The target is a bacterial DUF433 domain-containing protein, possibly just one domain of it. Its binding site is mostly loops, with some helix, and mixes hydrophobic and charged side chains.

Target sequence: MDHSTSKELMRRITHSPGKMAGRPTIRGLRFPVADVLELLASGMSTEHILIQHPLLEREDITAALFYAALVMKGKDY

Starting antibody Fv: VH: EVQLQESGPGLVKPGGSLSLSCAASGFTLSEYINSWVRQTPERGLEWVAYIKSKVGIEYAPSTVKGRFTVSRDNAKNTLYLQMNSLTSEDTAVYYCAALSLTMPGGWLYWGQGTLVTVSS VL: DIQMTQSPASLSASVGDRVTITCRASENVNHFLAWYQQKPGKSPKLLVYNADDLEEGVPSRFSGSGSGTDFSLTISSLQPEDFATYYCQHVYSAPGTFGSGTKLEIK

Here is the predicted structure of the unmutated complex.
């Protein structure tokens, strides 16, 4: 994934103080990145997730995965 | 001003078909998630189908899956619900509704509702 | 499907009273819970979204609270125009199921 594409994807990851206690969320929704990852981990396909979760977009799922990869590398963004 | 308006009431016999329409004004349907919701006194409100504008996804719960199809004509700014193989359990008031992604978690705009009666 | 259990089914109250209506989800819906008001012959009107965010134009006497599975709608000082049926709905996943409603009556 090139640098400009990854930068655009990471704009989908939001950190809001208050109710979400700064947990990473999707596009200002109170939908945690962790919940997207748990949906994938449960064996749901991307298409099934998009059907079952009206508020999610395809790029949100890619963004959640890329964010998790950055965190696992020790990156702070 | 913002308005959603469903087609007029329908009467159909069991096993029949009916197509509902919902015309939107004051906003662009394709910028929202669009849904059909129905209501009866005994079952209350039920989310029947939706279309997700950015990915073209349609959803219907198992009670209507395979029988109901949602579609949208962007040029006419109109949402449709095709209902097939109707039974008396499909008798309800049908609303169209729109969800803005800037207001997640709630249906902001609702139509006035249209009665569908499935009766012998 | 996620079940929404709403209580009470009906409630009698006087103008000026503080009333609270509850809604419980069978599974975690995070904050994706909405409250609607419906008057006879009318379509539902959104009052609260994200469990506790008040829709524009809704009087400040309405408030929502909760997250996860337990939610409430409170009207701090009941007004004559508040007599209606109230519904909760989750929109976390499809299908977004509704509670069975609470009819609020004047007395």
């Amino acid at each position: 994934m090139d640098h400009s594409t990854s930068k655009e994807l990471m704009r989908r990851i939001t950190h809001s103080p208050g109710k979400m206690a700064g947990r990473p969320t999707i596009r200002g929704l109170r939908f945690p990145v962790a919940d997207v990852l748990e949906l994938l981990a449960s064996g749901m396909s991307t298409e099934h997730i998009l059907i079952q979760h009206p508020l999610l977009e395809r790029e949100d799922i890619t963004a959640a995965l890329f964010y998790a990869a950055l965190v696992m590398k020790g990156k702070d963004y | 001003e913002v308005q959603l308006q469903e087609s007029g009431p329908g009467l159909v016999k069991p096993g029949g078909s009916l197509s509902l329409s919902c015309a939107a004004s004051g906003f662009t349907l394709s910028e929202y998630i669009n849904s059909w919701v129905r209501q009866t006194p005994e079952r209350g409100l039920e989310w029947v189908a939706y279309i997700k504008s950015k990915v073209g996804i349609e959803y219907a719960p198992s009670t209507v899956k395979g029988r109901f199809t949602v579609s949208r004509d962007n040029a006419k700014n109109t949402l449709y619900l095709q209902m097939n193989s109707l039974t008396s359990e499909d008798t309800a008031v049908y609303y169209c509704a729109a969800l803005s992604l800037t207001m997640p978690g709630g249906w902001l705009y609702w139509g006035q509702g249209t009665l569908v009666t499935v009766s012998s | 499907d996620i079940q929404m259990t709403q209580s009470p089914a009906s409630l009698s109250a006087s103008v000026g009273d503080r009333v609270t209506i509850t809604c419980r989800a069978s599974e975690n819906v995070n904050h994706f819970l909405a409250w609607y008001q419906q008057k006879p012959g009318k379509s539902p009107k959104l009052l609260v979204y994200n469990a506790d965010d008040l829709e524009e134009g809704v009087p400040s006497r309405f408030s929502g609270s909760g997250s996860g599975t337990d939610f409430s709608l409170t009207i701090s000082s009941l007004q004559p125009e508040d007599f209606a049926t109230y519904y909760c709905q989750h929109v976390y996943s499809a299908p977004g199921t509704f509670g069975s409603g609470t009819k609020l009556e004047i007395k």

Numbering runs sequentially along each chain, without a standard antibody scheme. Binder residues are labelled heavy or light; all others are the target's. All structures and effects on binding come from computer prediction, with no laboratory test. Each step edits the template, the best design so far.

## Step 1

How do heavy G105→A + light Y92→F affect the predicted favourability of binding?

Prediction: It goes down. In the template, heavy G105 in CDR-H3 grazes L55, while light Y92 in CDR-L3 rests against F31 and H53 and hydrogen-bonds to H53 through its backbone. The variant cannot be placed reliably, so either the reduced loop flexibility or the missing hydroxyl could be responsible.

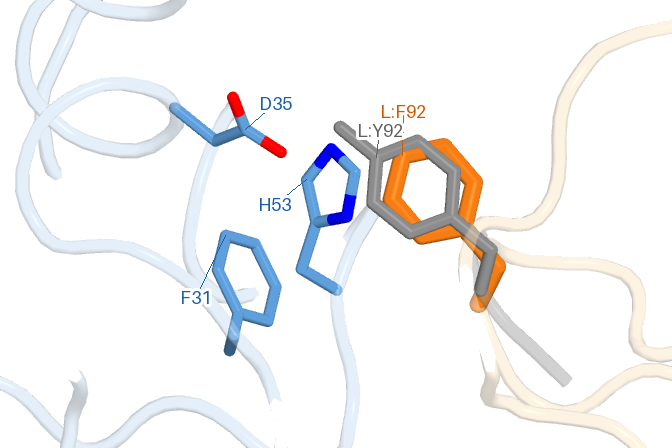
Light Y92→F near F31, D35 and H53, with the old side chain gray, the new one orange and target residues blue. Dashes in these pictures mark polar contacts in a single prediction; the discussion ignores those that don't recur across predictions.

## Step 2

How does heavy L99→I stack up against the template on modelled binding?

Prediction: Roughly level. This CDR-H3 leucine lies against L55, which the isoleucine only brushes. Close contact here seems dispensable.

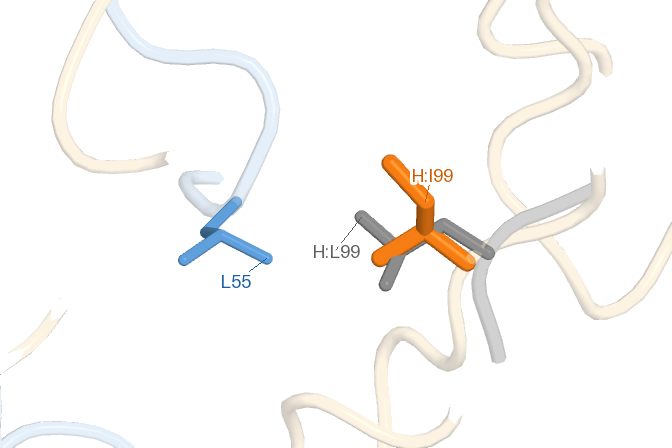
Heavy L99→I beside L55.

## Step 3

Does heavy K52→V + light S93→Y show enhanced predicted affinity?

Prediction: No, greatly diminished. Heavy K52 in CDR-H2 hydrogen-bonds to the backbone of L50, H53, P54 and L56, which valine's side chain cannot do. Light S93 only skims Q52, H53 and P54. Losing the lysine is a plausible cause, but the variant's position is uncertain and the bulky tyrosine may contribute.

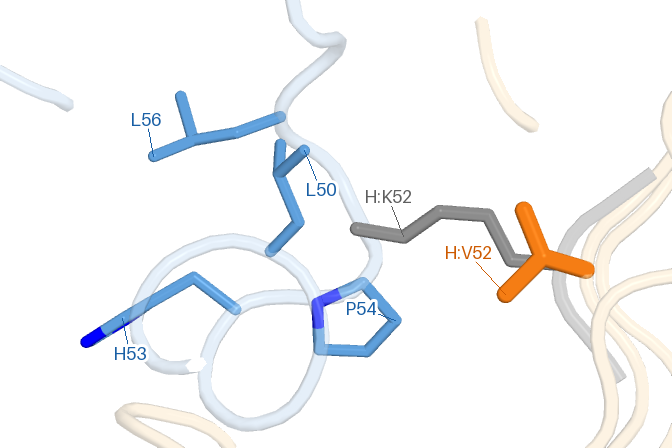
Heavy K52→V with L50, H53, P54 and L56.

## Step 4

With heavy I57→F + light F32→V, does the modelled binder hold on any differently?

Prediction: Not really. Heavy position 57 keeps L50 but loses I51. Light F32 in CDR-L1 covers L29, R30, F31 and L55, whereas valine makes only glancing contact. Heavy P104 also leaves L55. New contacts may compensate: light N30 with P32, light H31 with M20 and light V91 with L55.

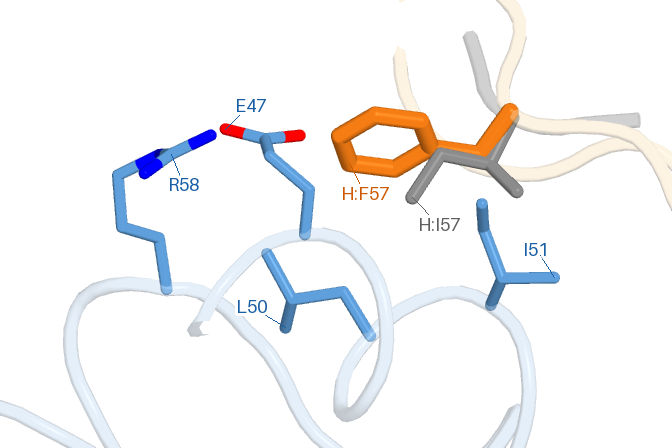
Heavy I57→F near E47, L50, I51 and R58.

## Step 5

What do light Y92→F + A94→V do to the computed favourability of binding?

Prediction: It falls. Light A94 sits against Q52, their backbones hydrogen-bonded, but the variant gives no dependable structure to compare. Both variants with light Y92→F fare worse, hinting that the hydroxyl matters, though neither isolates it.

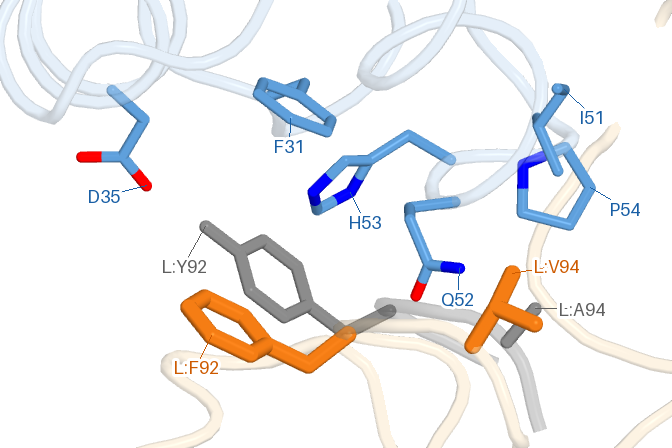
Light Y92→F + A94→V laid onto the template's pose, near F31, D35 and I51 through P54.

## Step 6

Where does heavy L101→I stand against the template on predicted binding?

Prediction: About even. The CDR-H3 leucine grazes R27, L29, L55 and E57. With isoleucine, its backbone hydrogen-bonds to R27, while heavy P104 loses L55. These changes may cancel.

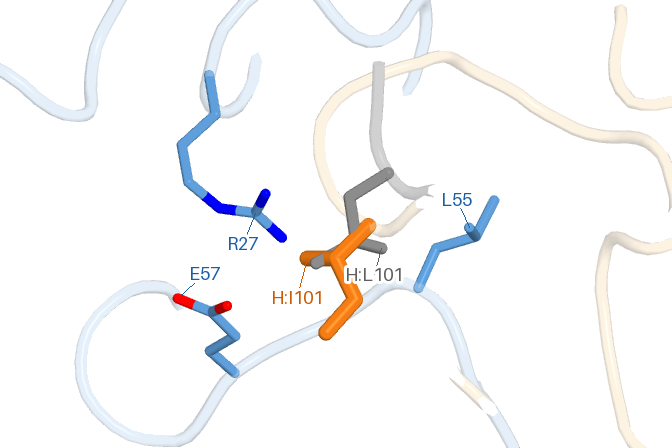
Heavy L101→I near R27, L55 and E57.

## Step 7

Is predicted affinity enhanced by light F32→L + S93→N?

Prediction: No, it is comparable. Leucine keeps R30, F31 and L55 but gives up L29. Asparagine stays as peripheral as serine, and light A94 gains P54. An aromatic ring at light position 32 appears optional here.

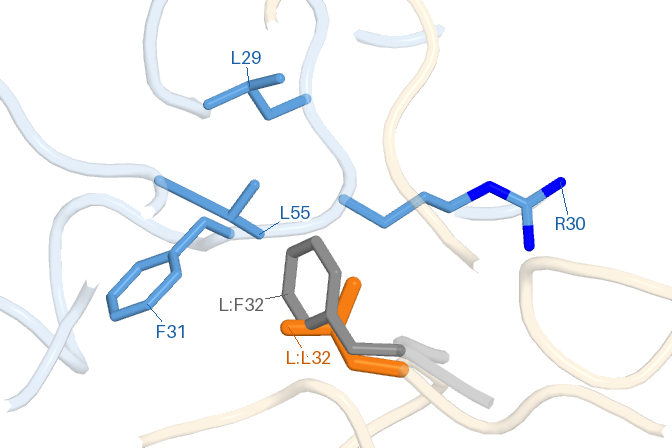
Light F32→L with L29, R30, F31 and L55.

## Step 8

Do heavy I33→V + Y50→L alter the modelled hold on the target?

Prediction: Yes, it loosens sharply. Heavy I33 in CDR-H1 nestles against P54 and L55. Heavy Y50 in CDR-H2 touches P54 and hydrogen-bonds to the backbone of L50 and I51. Both replacements are smaller, and leucine has no hydroxyl. With no trustworthy complex, their shares of the loss are unclear.

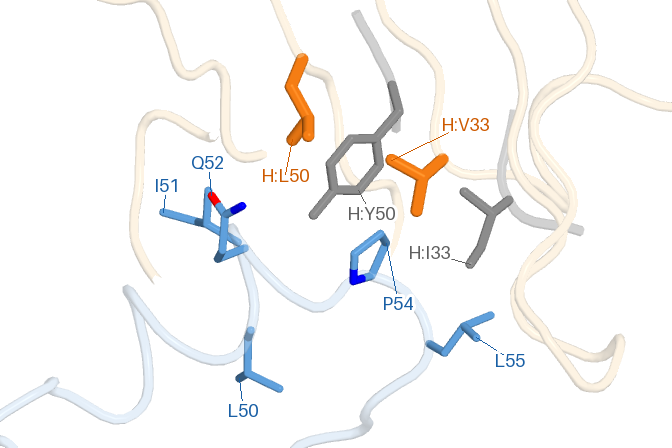
Heavy Y50→L + I33→V near L50, I51, Q52, P54 and L55.

## Step 9

How does the predicted favourability of binding respond to heavy I33→M + light D52→L?

Prediction: It goes down. Flexible methionine replaces the branched contact with P54 and L55. Leucine removes the CDR-L2 charge that forms salt bridges with K19 and R30. Either could hurt, and the variant's placement is unresolved.

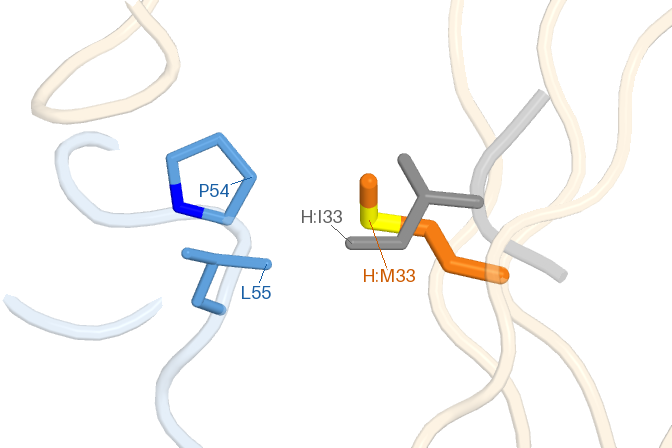
Heavy I33→M beside P54 and L55.

## Step 10

How does light G96→W compare with the template on modelled binding?

Prediction: Ahead of it. This CDR-L3 glycine has no steady contact, whereas tryptophan reaches P54 and L55. Covering that hydrophobic surface probably outweighs the losses: heavy W47 leaves P54, heavy L99 leaves L55, and heavy Y50 drops its bond to L50. The edit joins the template.

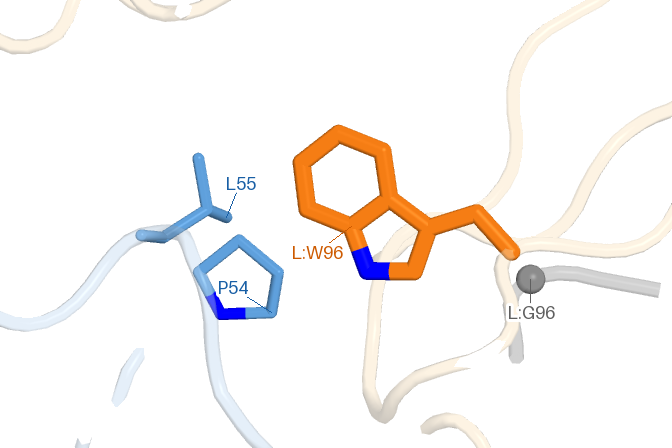
Light G96→W with P54 and L55.

## Step 11

Does heavy P104→F enhance computed affinity?

Prediction: No, it is much diminished. This CDR-H3 proline meets L29 and L55 in the starting design but has no steady contact in the current template. The variant docks unreliably, and contacts do not explain the loss. Proline may be shaping the loop.

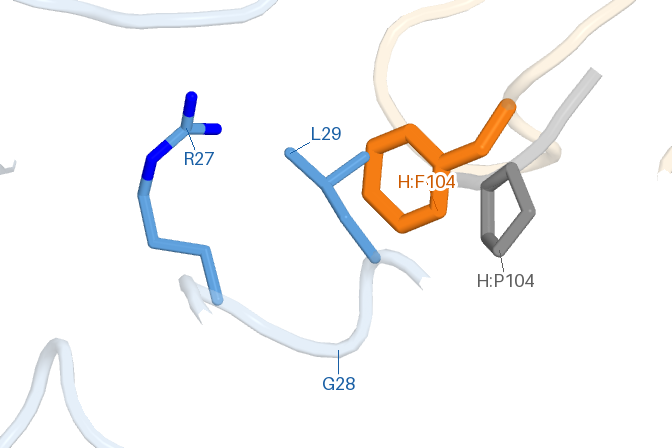
Heavy P104→F near R27, G28 and L29.

## Step 12

If light N30→Y is swapped in, does the predicted grip change?

Prediction: Yes, it weakens greatly. Light N30 in CDR-L1 hydrogen-bonds to D35. The variant has no clear docking position, but the much longer tyrosine probably cannot reproduce that close polar pairing.

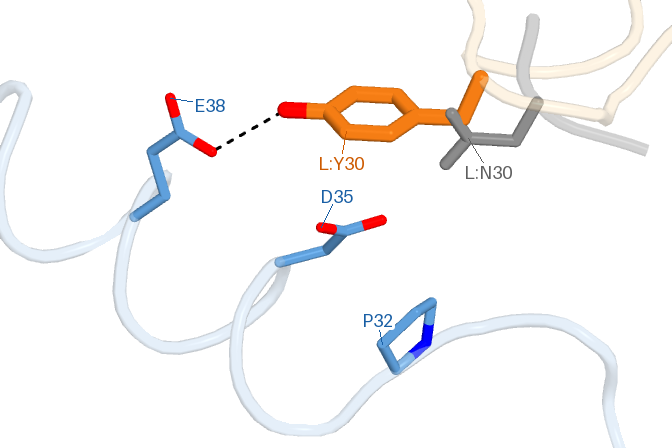
Light N30→Y near P32, D35 and E38.

## Step 13

How does light F32→V affect the modelled favourability of binding?

Prediction: It drops steeply. Phenylalanine contacts R30, F31 and L55, and the valine variant cannot be positioned with confidence. Step 4 tolerates this edit alongside heavy I57→F and without light W96, so its cost apparently depends on the surroundings.

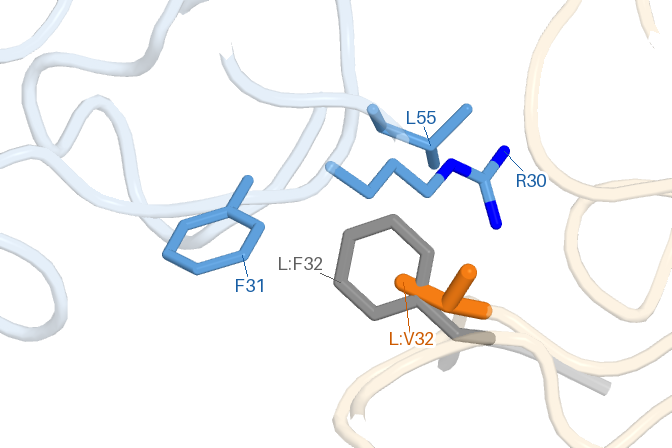
Light F32→V with R30, F31 and L55.

## Step 14

How does heavy I33→L + T102→V stack up on predicted binding?

Prediction: Far behind the template. Leucine shifts the branch point of the side chain facing P54 and L55, while heavy T102 has no steady contact to lose. The variant's arrangement is uncertain. Every variant replacing heavy I33 fares worse, suggesting its shape matters, but each carries another edit.

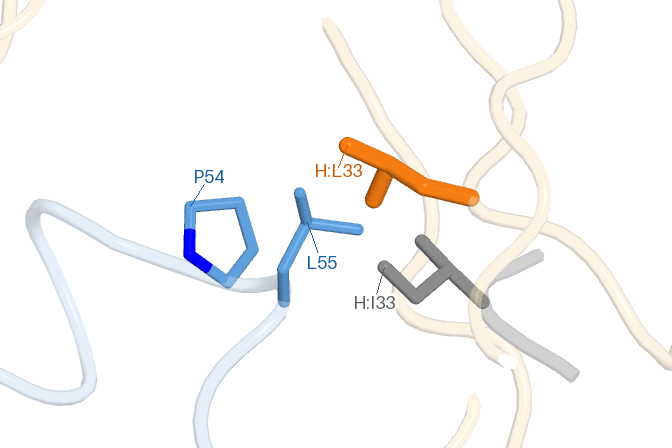
Heavy I33→L beside P54 and L55.

## Step 15

Does light H31→E + A94→V show enhanced predicted affinity?

Prediction: Yes, enhanced. Histidine simply leans on R30; glutamate adds a salt bridge to it and reaches M20. Valine retains alanine's contact and backbone bond with Q52. Heavy I33 and light W96 both lose L55. Charge pairing is the likelier source of the gain, though it is not isolated. Both edits enter the template.

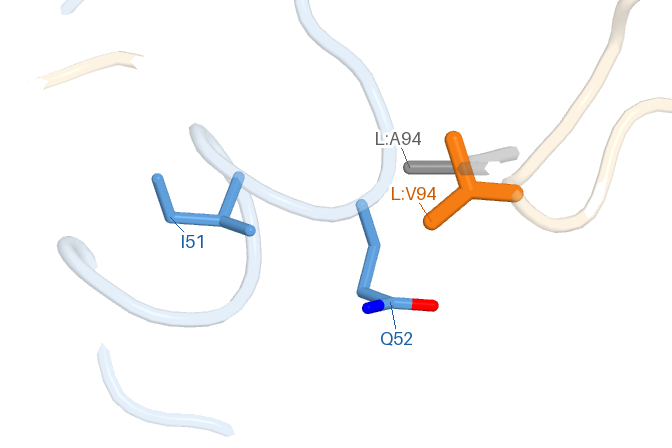
Light A94→V beside I51 and Q52.

## Step 16

With heavy E58→S + light F32→N, does the modelled binder hold on differently?

Prediction: Yes, it holds on far better. Heavy position 58 in CDR-H2 largely withdraws from I51. Light N32 gives up F31 and L55 but stays against R30 and hydrogen-bonds to its backbone, something neither phenylalanine's nor valine's side chain can do. Light E31 gains a bond to M20's backbone, and heavy I33 regains L55. Light N50 loses its backbone bond to R30, and light D52 its salt bridge there. The new hydrogen bonds may help, but the credit cannot be divided. Both edits are kept.

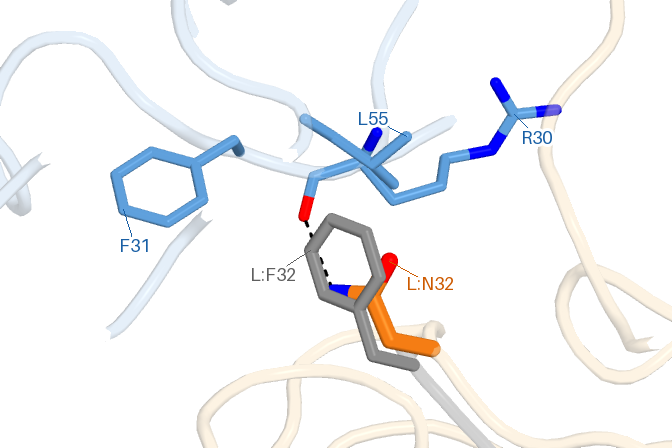
Light F32→N with R30, F31 and L55.

## What this target wants

The best design carries heavy E58→S and light H31→E + F32→N + A94→V + G96→W. It is predicted to bind far better than the start, with a confidently modelled interface.

Final sequence: VH: EVQLQESGPGLVKPGGSLSLSCAASGFTLSEYINSWVRQTPERGLEWVAYIKSKVGISYAPSTVKGRFTVSRDNAKNTLYLQMNSLTSEDTAVYYCAALSLTMPGGWLYWGQGTLVTVSS VL: DIQMTQSPASLSASVGDRVTITCRASENVNENLAWYQQKPGKSPKLLVYNADDLEEGVPSRFSGSGSGTDFSLTISSLQPEDFATYYCQHVYSVPWTFGSGTKLEIK

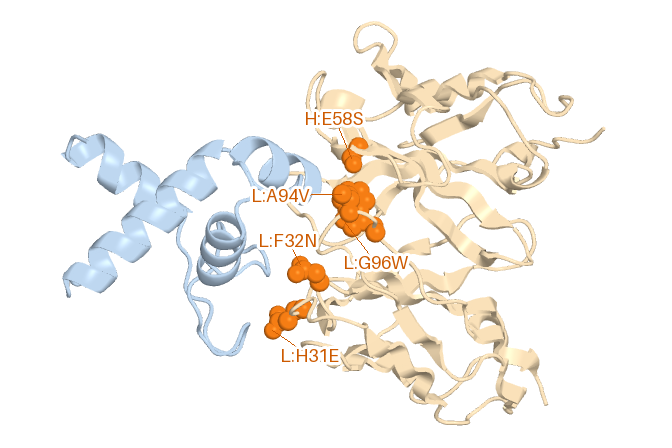
The final complex, with the target pale blue, the binder pale orange and changed side chains as orange spheres.

The predictions favor hydrophobic cover over P54 and L55, shared among heavy I33, L99 and P104 and light W96. Beside that patch, heavy Y50 and K52 supply hydrogen-bond donors for the target's backbone, and light V94 pairs with Q52 backbone to backbone.

Around K19 and R30, they favor acidic side chains at light positions 31, 52 and 53, with a small amide at light position 32. D35 is met by polar groups from light N30 and Y92, whose ring also lies against F31 and H53.

They argue against a bulky ring at light position 30 or heavy position 104, and against light V32 as a lone edit once light W96 is present. Less certainly, since the edits come in pairs, they discourage replacing heavy I33 or stripping the polar groups from heavy Y50 and K52 or light D52 and Y92.